# Designing a nanobody against LYR motif-containing protein 9

The helical site on LYR motif-containing protein 9 mixes hydrophobic side chains with acidic and basic ones. A binder must cover the oily surface without cutting charged groups off from water and leaving them unpaired.

The target sequence is: MAPLPGAELVQRPLQLYRYLLRCCQQLPTKGIQQHYKHAVRQSFRVHSDEDNPERIQQIIKRAIEDADWIMNKLRMVPVEEATSQLLPSSRS

The starting nanobody, which has no reliable pose on the target, is: QLQLVESGGGLVQAGGSMRLSCAASGTDPDRPMGWHRQAPGKQRELVAKILLFGIFYDDSVKGRFTISRDNTKNTVYLQMNSLKVEDTAVYYCAAYPEGTTRPGYWGQGTQVTVSS

Here is the predicted structure of the unmutated complex.
């Protein structure tokens, strides 16, 4: 499944870049958001010279699938779990 | 055809380090790949996954394990530091088919044993 609406409209690299950054904003903490935004920027630099149309579409499809997986995995990790790493006991 | 071959496992003392390697063939270098482990009497669990745009770690290994890949060799690595007895398991390299979030291809596994 797509992590955000509009994935089916992503056909070009710039559209993918913008879409992935929007996905990153949905992640649960600023630290996690910055981590994945950095990864997105680096991956676009690495693949910036790709001009094979079939390869570009494969990269787009795979990137959207990866984003969906990451968001589902991390969306099931609540903010309380992130703060519980600081304390073994809850606030109550 | 896609094949995964793990290497690098063995016996190590607690606090020690070990690096696992997974050589892949029959696939492109951008395919999502991961490391899973299965301890005796437990279900196989995801340890780390490397994606086109990101890396995921299970909370139990964050800060101690590092997944990386060398696309020129089509090889994925798992650097394991500060090893604990509870890290003892068979470690499996996995690859993920297109359009799925579950592993579809597995290596034979490599045993990692951490002694106290």

All structures and effects here come from comparing computed models, and none is measured. Residues are numbered sequentially along each chain, not by an antibody scheme. Every edit is in the binder.

Round 1. Does the G54I+G99N variant show enhanced predicted affinity over the starting design? No, it is diminished. The edits replace flexible glycines in the CDR2 and CDR3 loops, but neither design docks convincingly, so contacts cannot explain the result.

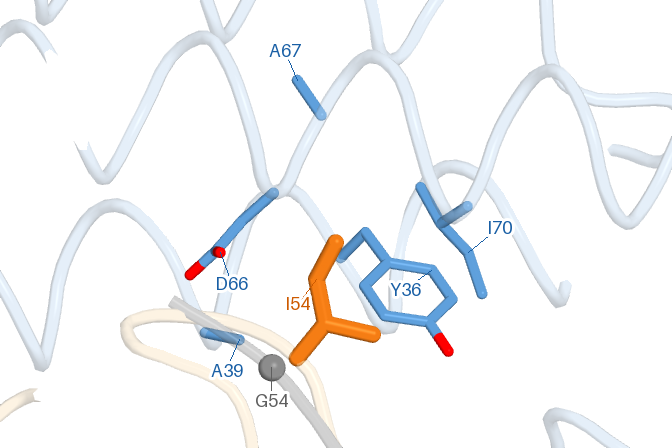
G54I with target Y36, A39, D66, A67 and I70, showing the old side chain in gray, the new in orange and target residues in blue. Here and below, any dashes link polar atoms that lie close in one sampled model; the description keeps to bonds found in a majority of the models.

Round 2. How would you characterise the impact of T101I on the bound state? The modelled bound state is destabilised, and the starting design stays. This CDR3 edit trades a hydroxyl for more hydrocarbon, with still no dependable pose to interpret.

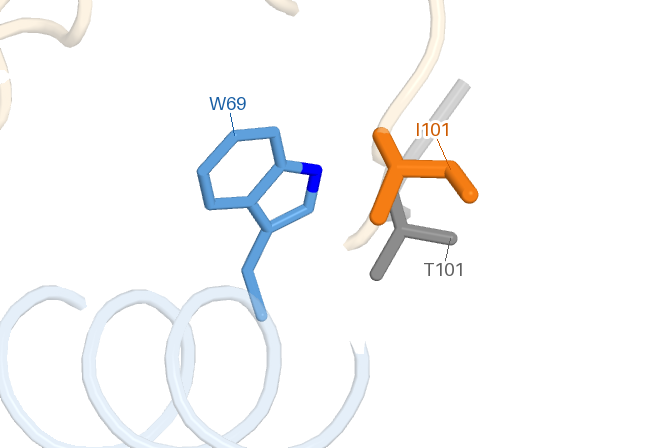
T101I with target W69.

Round 3. Is I55P+T101G expected to increase the binder's affinity for the target? Yes, an increase is expected, and both edits are carried forward. A credible pose emerges, although neither P55 in CDR2 nor G101 in CDR3 touches the target consistently. Altered loop shape may be responsible, but the two contributions cannot be separated.

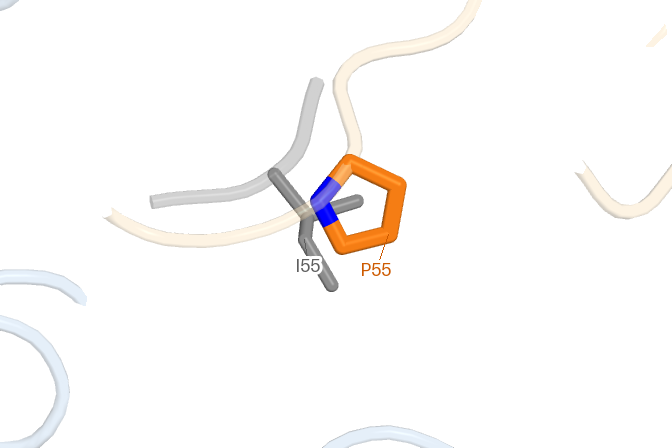
I55P, with no target residue near enough to draw.

Round 4. Does F56L enhance predicted affinity over the best design so far? No, it greatly diminishes it. F56 in CDR2 lies against target W69, K73 and L74, and with leucine the pose becomes uncertain. This patch probably needs the broad face of an aromatic ring.

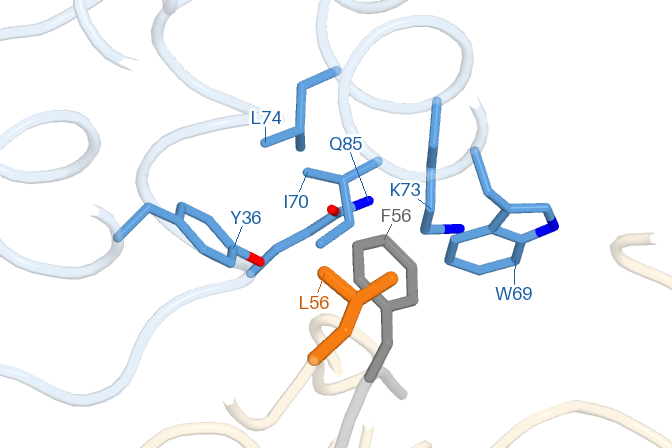
F56L with target residues including W69, K73 and L74.

Round 5. What does L52W+F56A do to the bound state? It is predicted to destabilise it severely. In CDR2, L52 contacts target A63 and makes backbone hydrogen bonds to S43 and D66. The variant cannot be placed reliably: tryptophan may crowd that space, while alanine removes the binder's F56 ring.

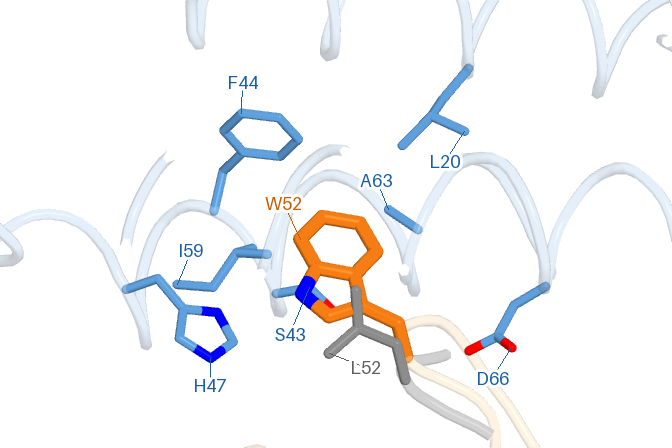
L52W with target residues including S43, H47, A63 and D66.

Round 6. Is T100M expected to increase affinity? No, essentially no change is expected, and T100 stays. Neither threonine nor methionine holds a lasting target contact at this CDR3 position, which may explain the indifference.

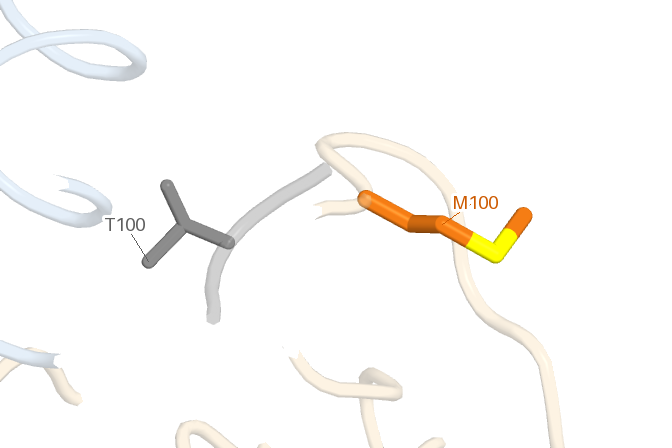
T100M, with the old binder laid onto the new pose and no target residue close enough to draw.

Round 7. Does the Y57R+G99A variant show enhanced predicted affinity? No, it is sharply diminished, and the pose is no longer dependable. Y57 in CDR2 has no persistent target contact, whereas the G99 backbone in CDR3 hydrogen-bonds to target E65. That bond may need glycine's flexibility, though the added arginine could also be responsible.

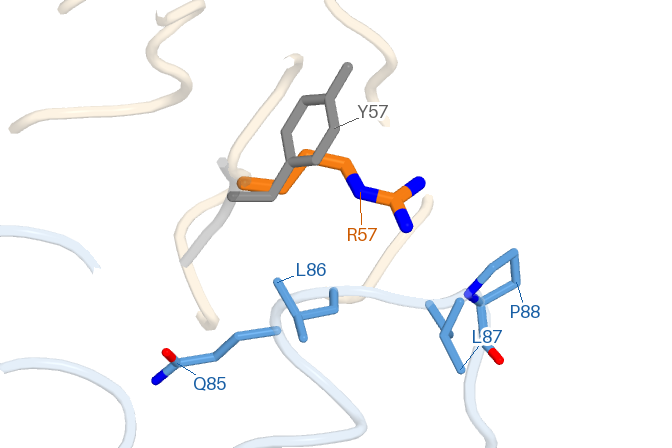
Y57R with target Q85, L86, L87 and P88.

Round 8. How does L51G affect the bound state? The modelled complex is stabilised, and the edit is kept. L51 in CDR2 rests against target D66, W69 and I70, while glycine only grazes D66. Binder L52 loses its bond to target S43, but binder D30 gains a hydrogen bond to H47 and binder E98 a salt bridge to R62. Removing bulk seems to let the loops settle into better polar pairings.

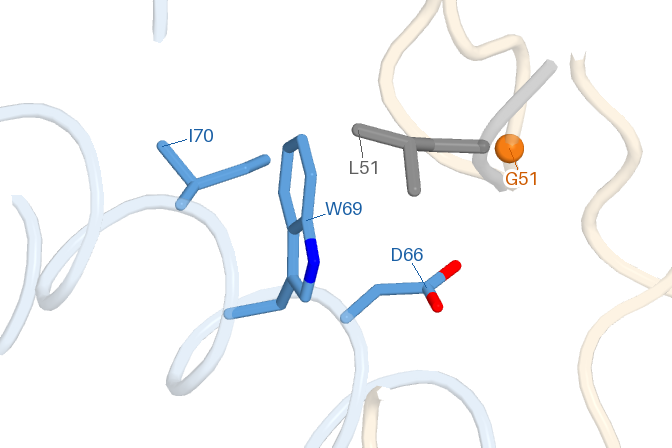
L51G with target D66, W69 and I70.

Round 9. Should P29S+P55I be expected to raise affinity? Yes, a rise is expected, and both edits are retained. Position 29 in CDR1 has no regular contact before or after. P55 merely brushes target Y36, whereas the restored isoleucine bonds to it through the backbone, perhaps because it has the amide hydrogen that proline lacks. Binder D30 and K49 gain salt bridges to target R62 and D66 respectively, and binder D28 meets R55. These gains apparently outweigh the loss of the D30 bond to H47 and of binder F53's contacts with A39 and S43.

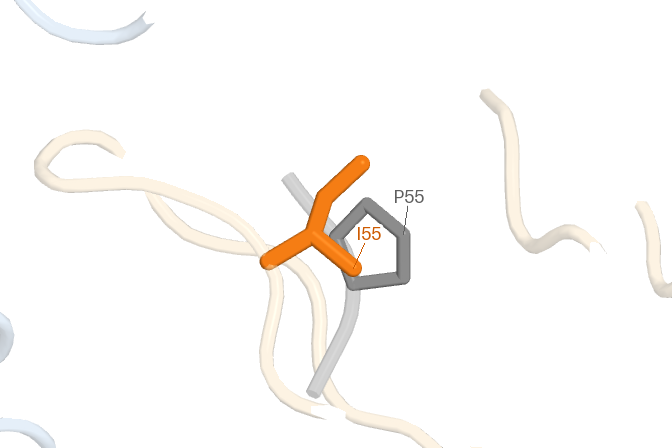
P55I, with no target residue within drawing range.

Round 10. Does R31I+E98L enhance predicted affinity over the best design so far? No, it falls steeply, leaving no trustworthy pose. R31 in CDR1 sits near the like charge of target R62, while E98 in CDR3 forms a salt bridge with R62 and a hydrogen bond with Q58. Losing the acid plausibly costs more than any relief of repulsion, though neither edit is tested alone.

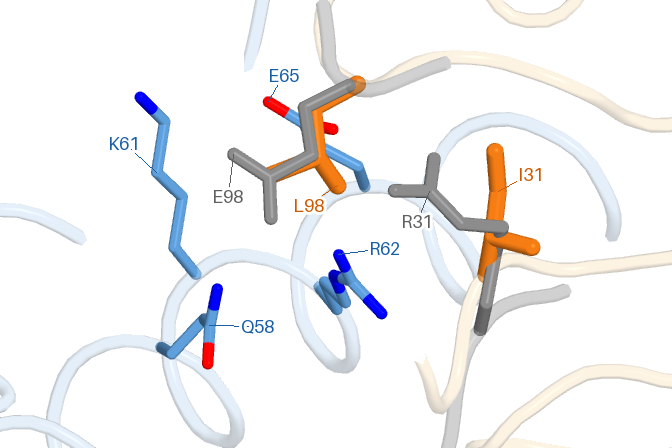
R31I+E98L with target Q58, K61, R62 and E65.

Round 11. How would you characterise the impact of D28S on the bound state? It is strongly destabilised in the prediction. D28 in CDR1 forms salt bridges with target R55 and R62, and the serine variant finds no convincing placement. A neutral hydroxyl appears unable to replace the negative charge beside these arginines.

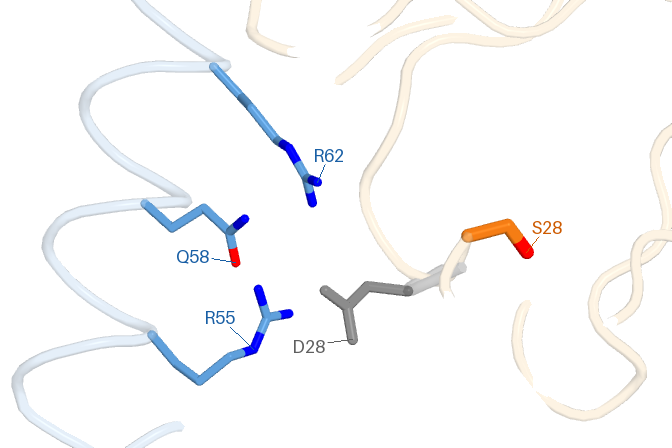
D28S laid onto the earlier design's pose, with target R55, Q58 and R62.

Round 12. Is I55P+R102G expected to increase affinity? No, a large decrease is expected. Proline gives up the backbone bond to target Y36, while CDR3 position 102 has no stable contact either way. Binder L52 leaves target H47 and I59, and binder F53 exchanges C23 for A39, S43 and A63, suggesting that CDR2 sits less favorably.

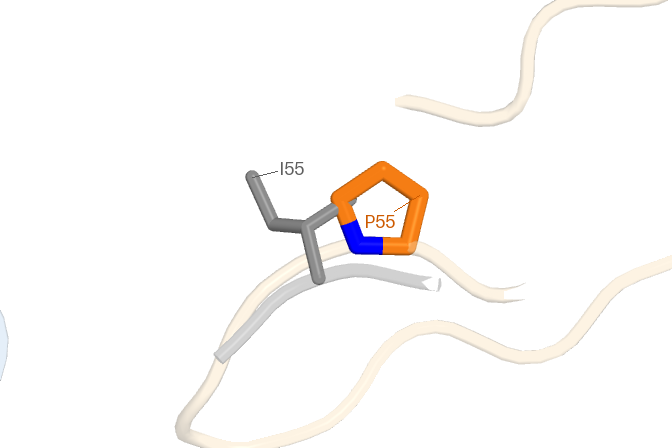
I55P, with no target residue close enough to show.

Round 13. Does the F53T+G54H variant show enhanced predicted affinity? No, it is much diminished, with no reliable pose. F53 in CDR2 nestles among target L20, C23, C24, Y36, V40, D66, A67 and I70, and both the F53 and G54 backbones bond to D66. Threonine probably underfills this largely hydrophobic pocket, and histidine may distort the turn.

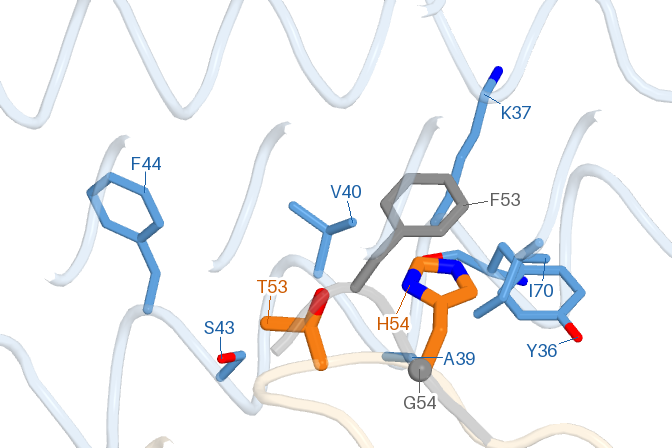
F53T+G54H laid onto the earlier design's pose, with target residues including Y36, V40 and I70.

Round 14. What effect does R31L+G54I have on the bound state? The computed complex is heavily destabilised, and its geometry becomes uncertain. Leucine removes a positive charge near target R62, while isoleucine replaces the glycine that bonds to D66. Every variant enlarging position 54 fares worse, which suggests a tight space, although each carries a second edit.

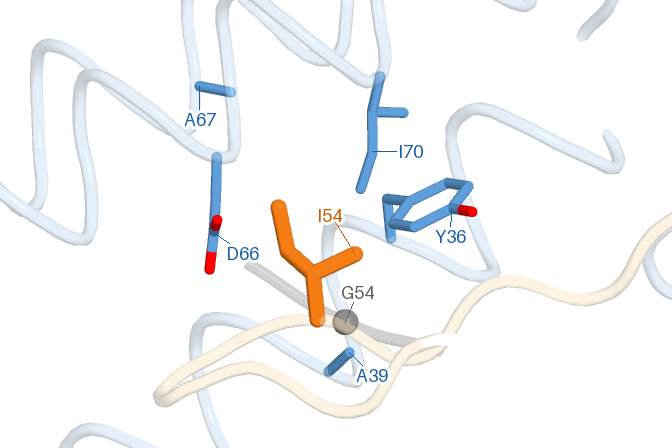
G54I with target Y36, A39, D66, A67 and I70.

Round 15. Is I55P+R102E expected to strengthen binding? No, weaker binding is expected. Position 102 still has no firm contact, and proline replaces the bond to target Y36 with glancing contacts to Y36 and Q85. Binder F53 gains packing against A39, S43 and A63, but salt bridges from binder D28 to R55 and binder K49 to D66 disappear. Proline is the likelier culprit, though the milder loss than in round 12 suggests that position 102 also matters.

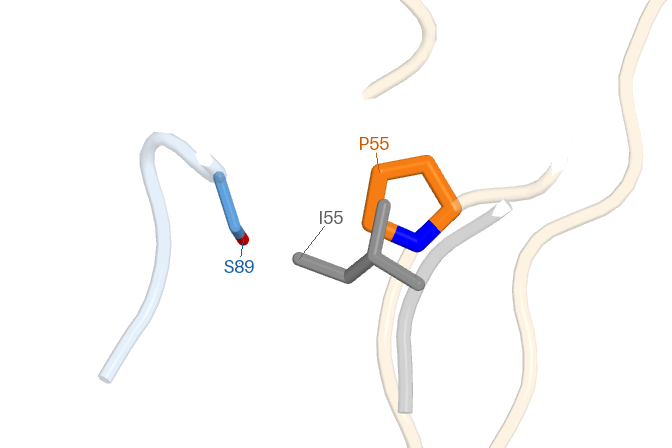
I55P with target S89.

Round 16. Does D30T enhance predicted affinity over the best design so far? Yes, it is enhanced, and the edit is kept. D30 in CDR1 forms salt bridges with target R55 and R62, whereas threonine lies against I59 and hydrogen-bonds to R62. Binder D28 loses packing against R55, as does binder L52 against H47. With D28 already pairing with both arginines, a methyl group and a hydroxyl may suit this spot better than another charge.

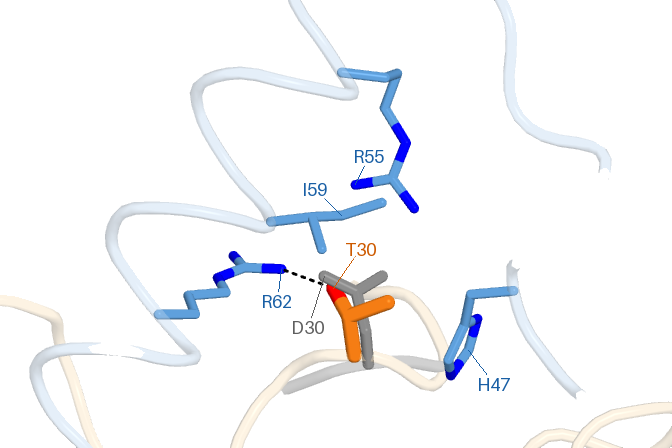
D30T with target H47, R55, I59 and R62.

The best design overall carries P29S+D30T+L51G+T101G. It has a confidently modelled interface and is predicted to bind far better than the start.

Its sequence is: QLQLVESGGGLVQAGGSMRLSCAASGTDSTRPMGWHRQAPGKQRELVAKIGLFGIFYDDSVKGRFTISRDNTKNTVYLQMNSLKVEDTAVYYCAAYPEGTGRPGYWGQGTQVTVSS

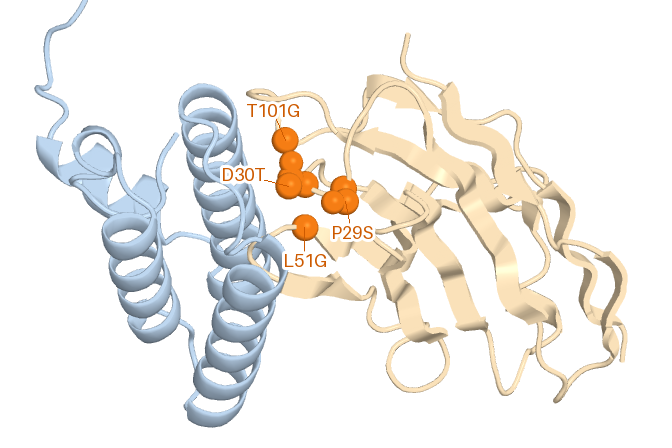
The final complex, with the target in pale blue, the binder in pale orange and side chains that differ from the start as orange spheres.

The predictions favor a hydrophobic CDR2 core: aromatic F53 in the pocket between target helices, aromatic F56 against W69, K73 and L74, and L52 against I59, R62 and A63. Target D66 is satisfied by binder K49 and the backbone of residues 52 to 54, while the I55 backbone bonds to target Y36.

Around this core, they favor acids at binder positions 28 and 98, facing the target's basic R55, K61 and R62, and a small polar threonine at 30. Glycine suits position 51 and appears to suit 54, 99 and 101, whose backbones bond to target D66, E65 and W69 respectively. The predictions argue against removing the F56 ring or the D28 charge and, less directly from paired edits, against shrinking F53, neutralising E98, enlarging G54 or G99, or returning proline to position 55.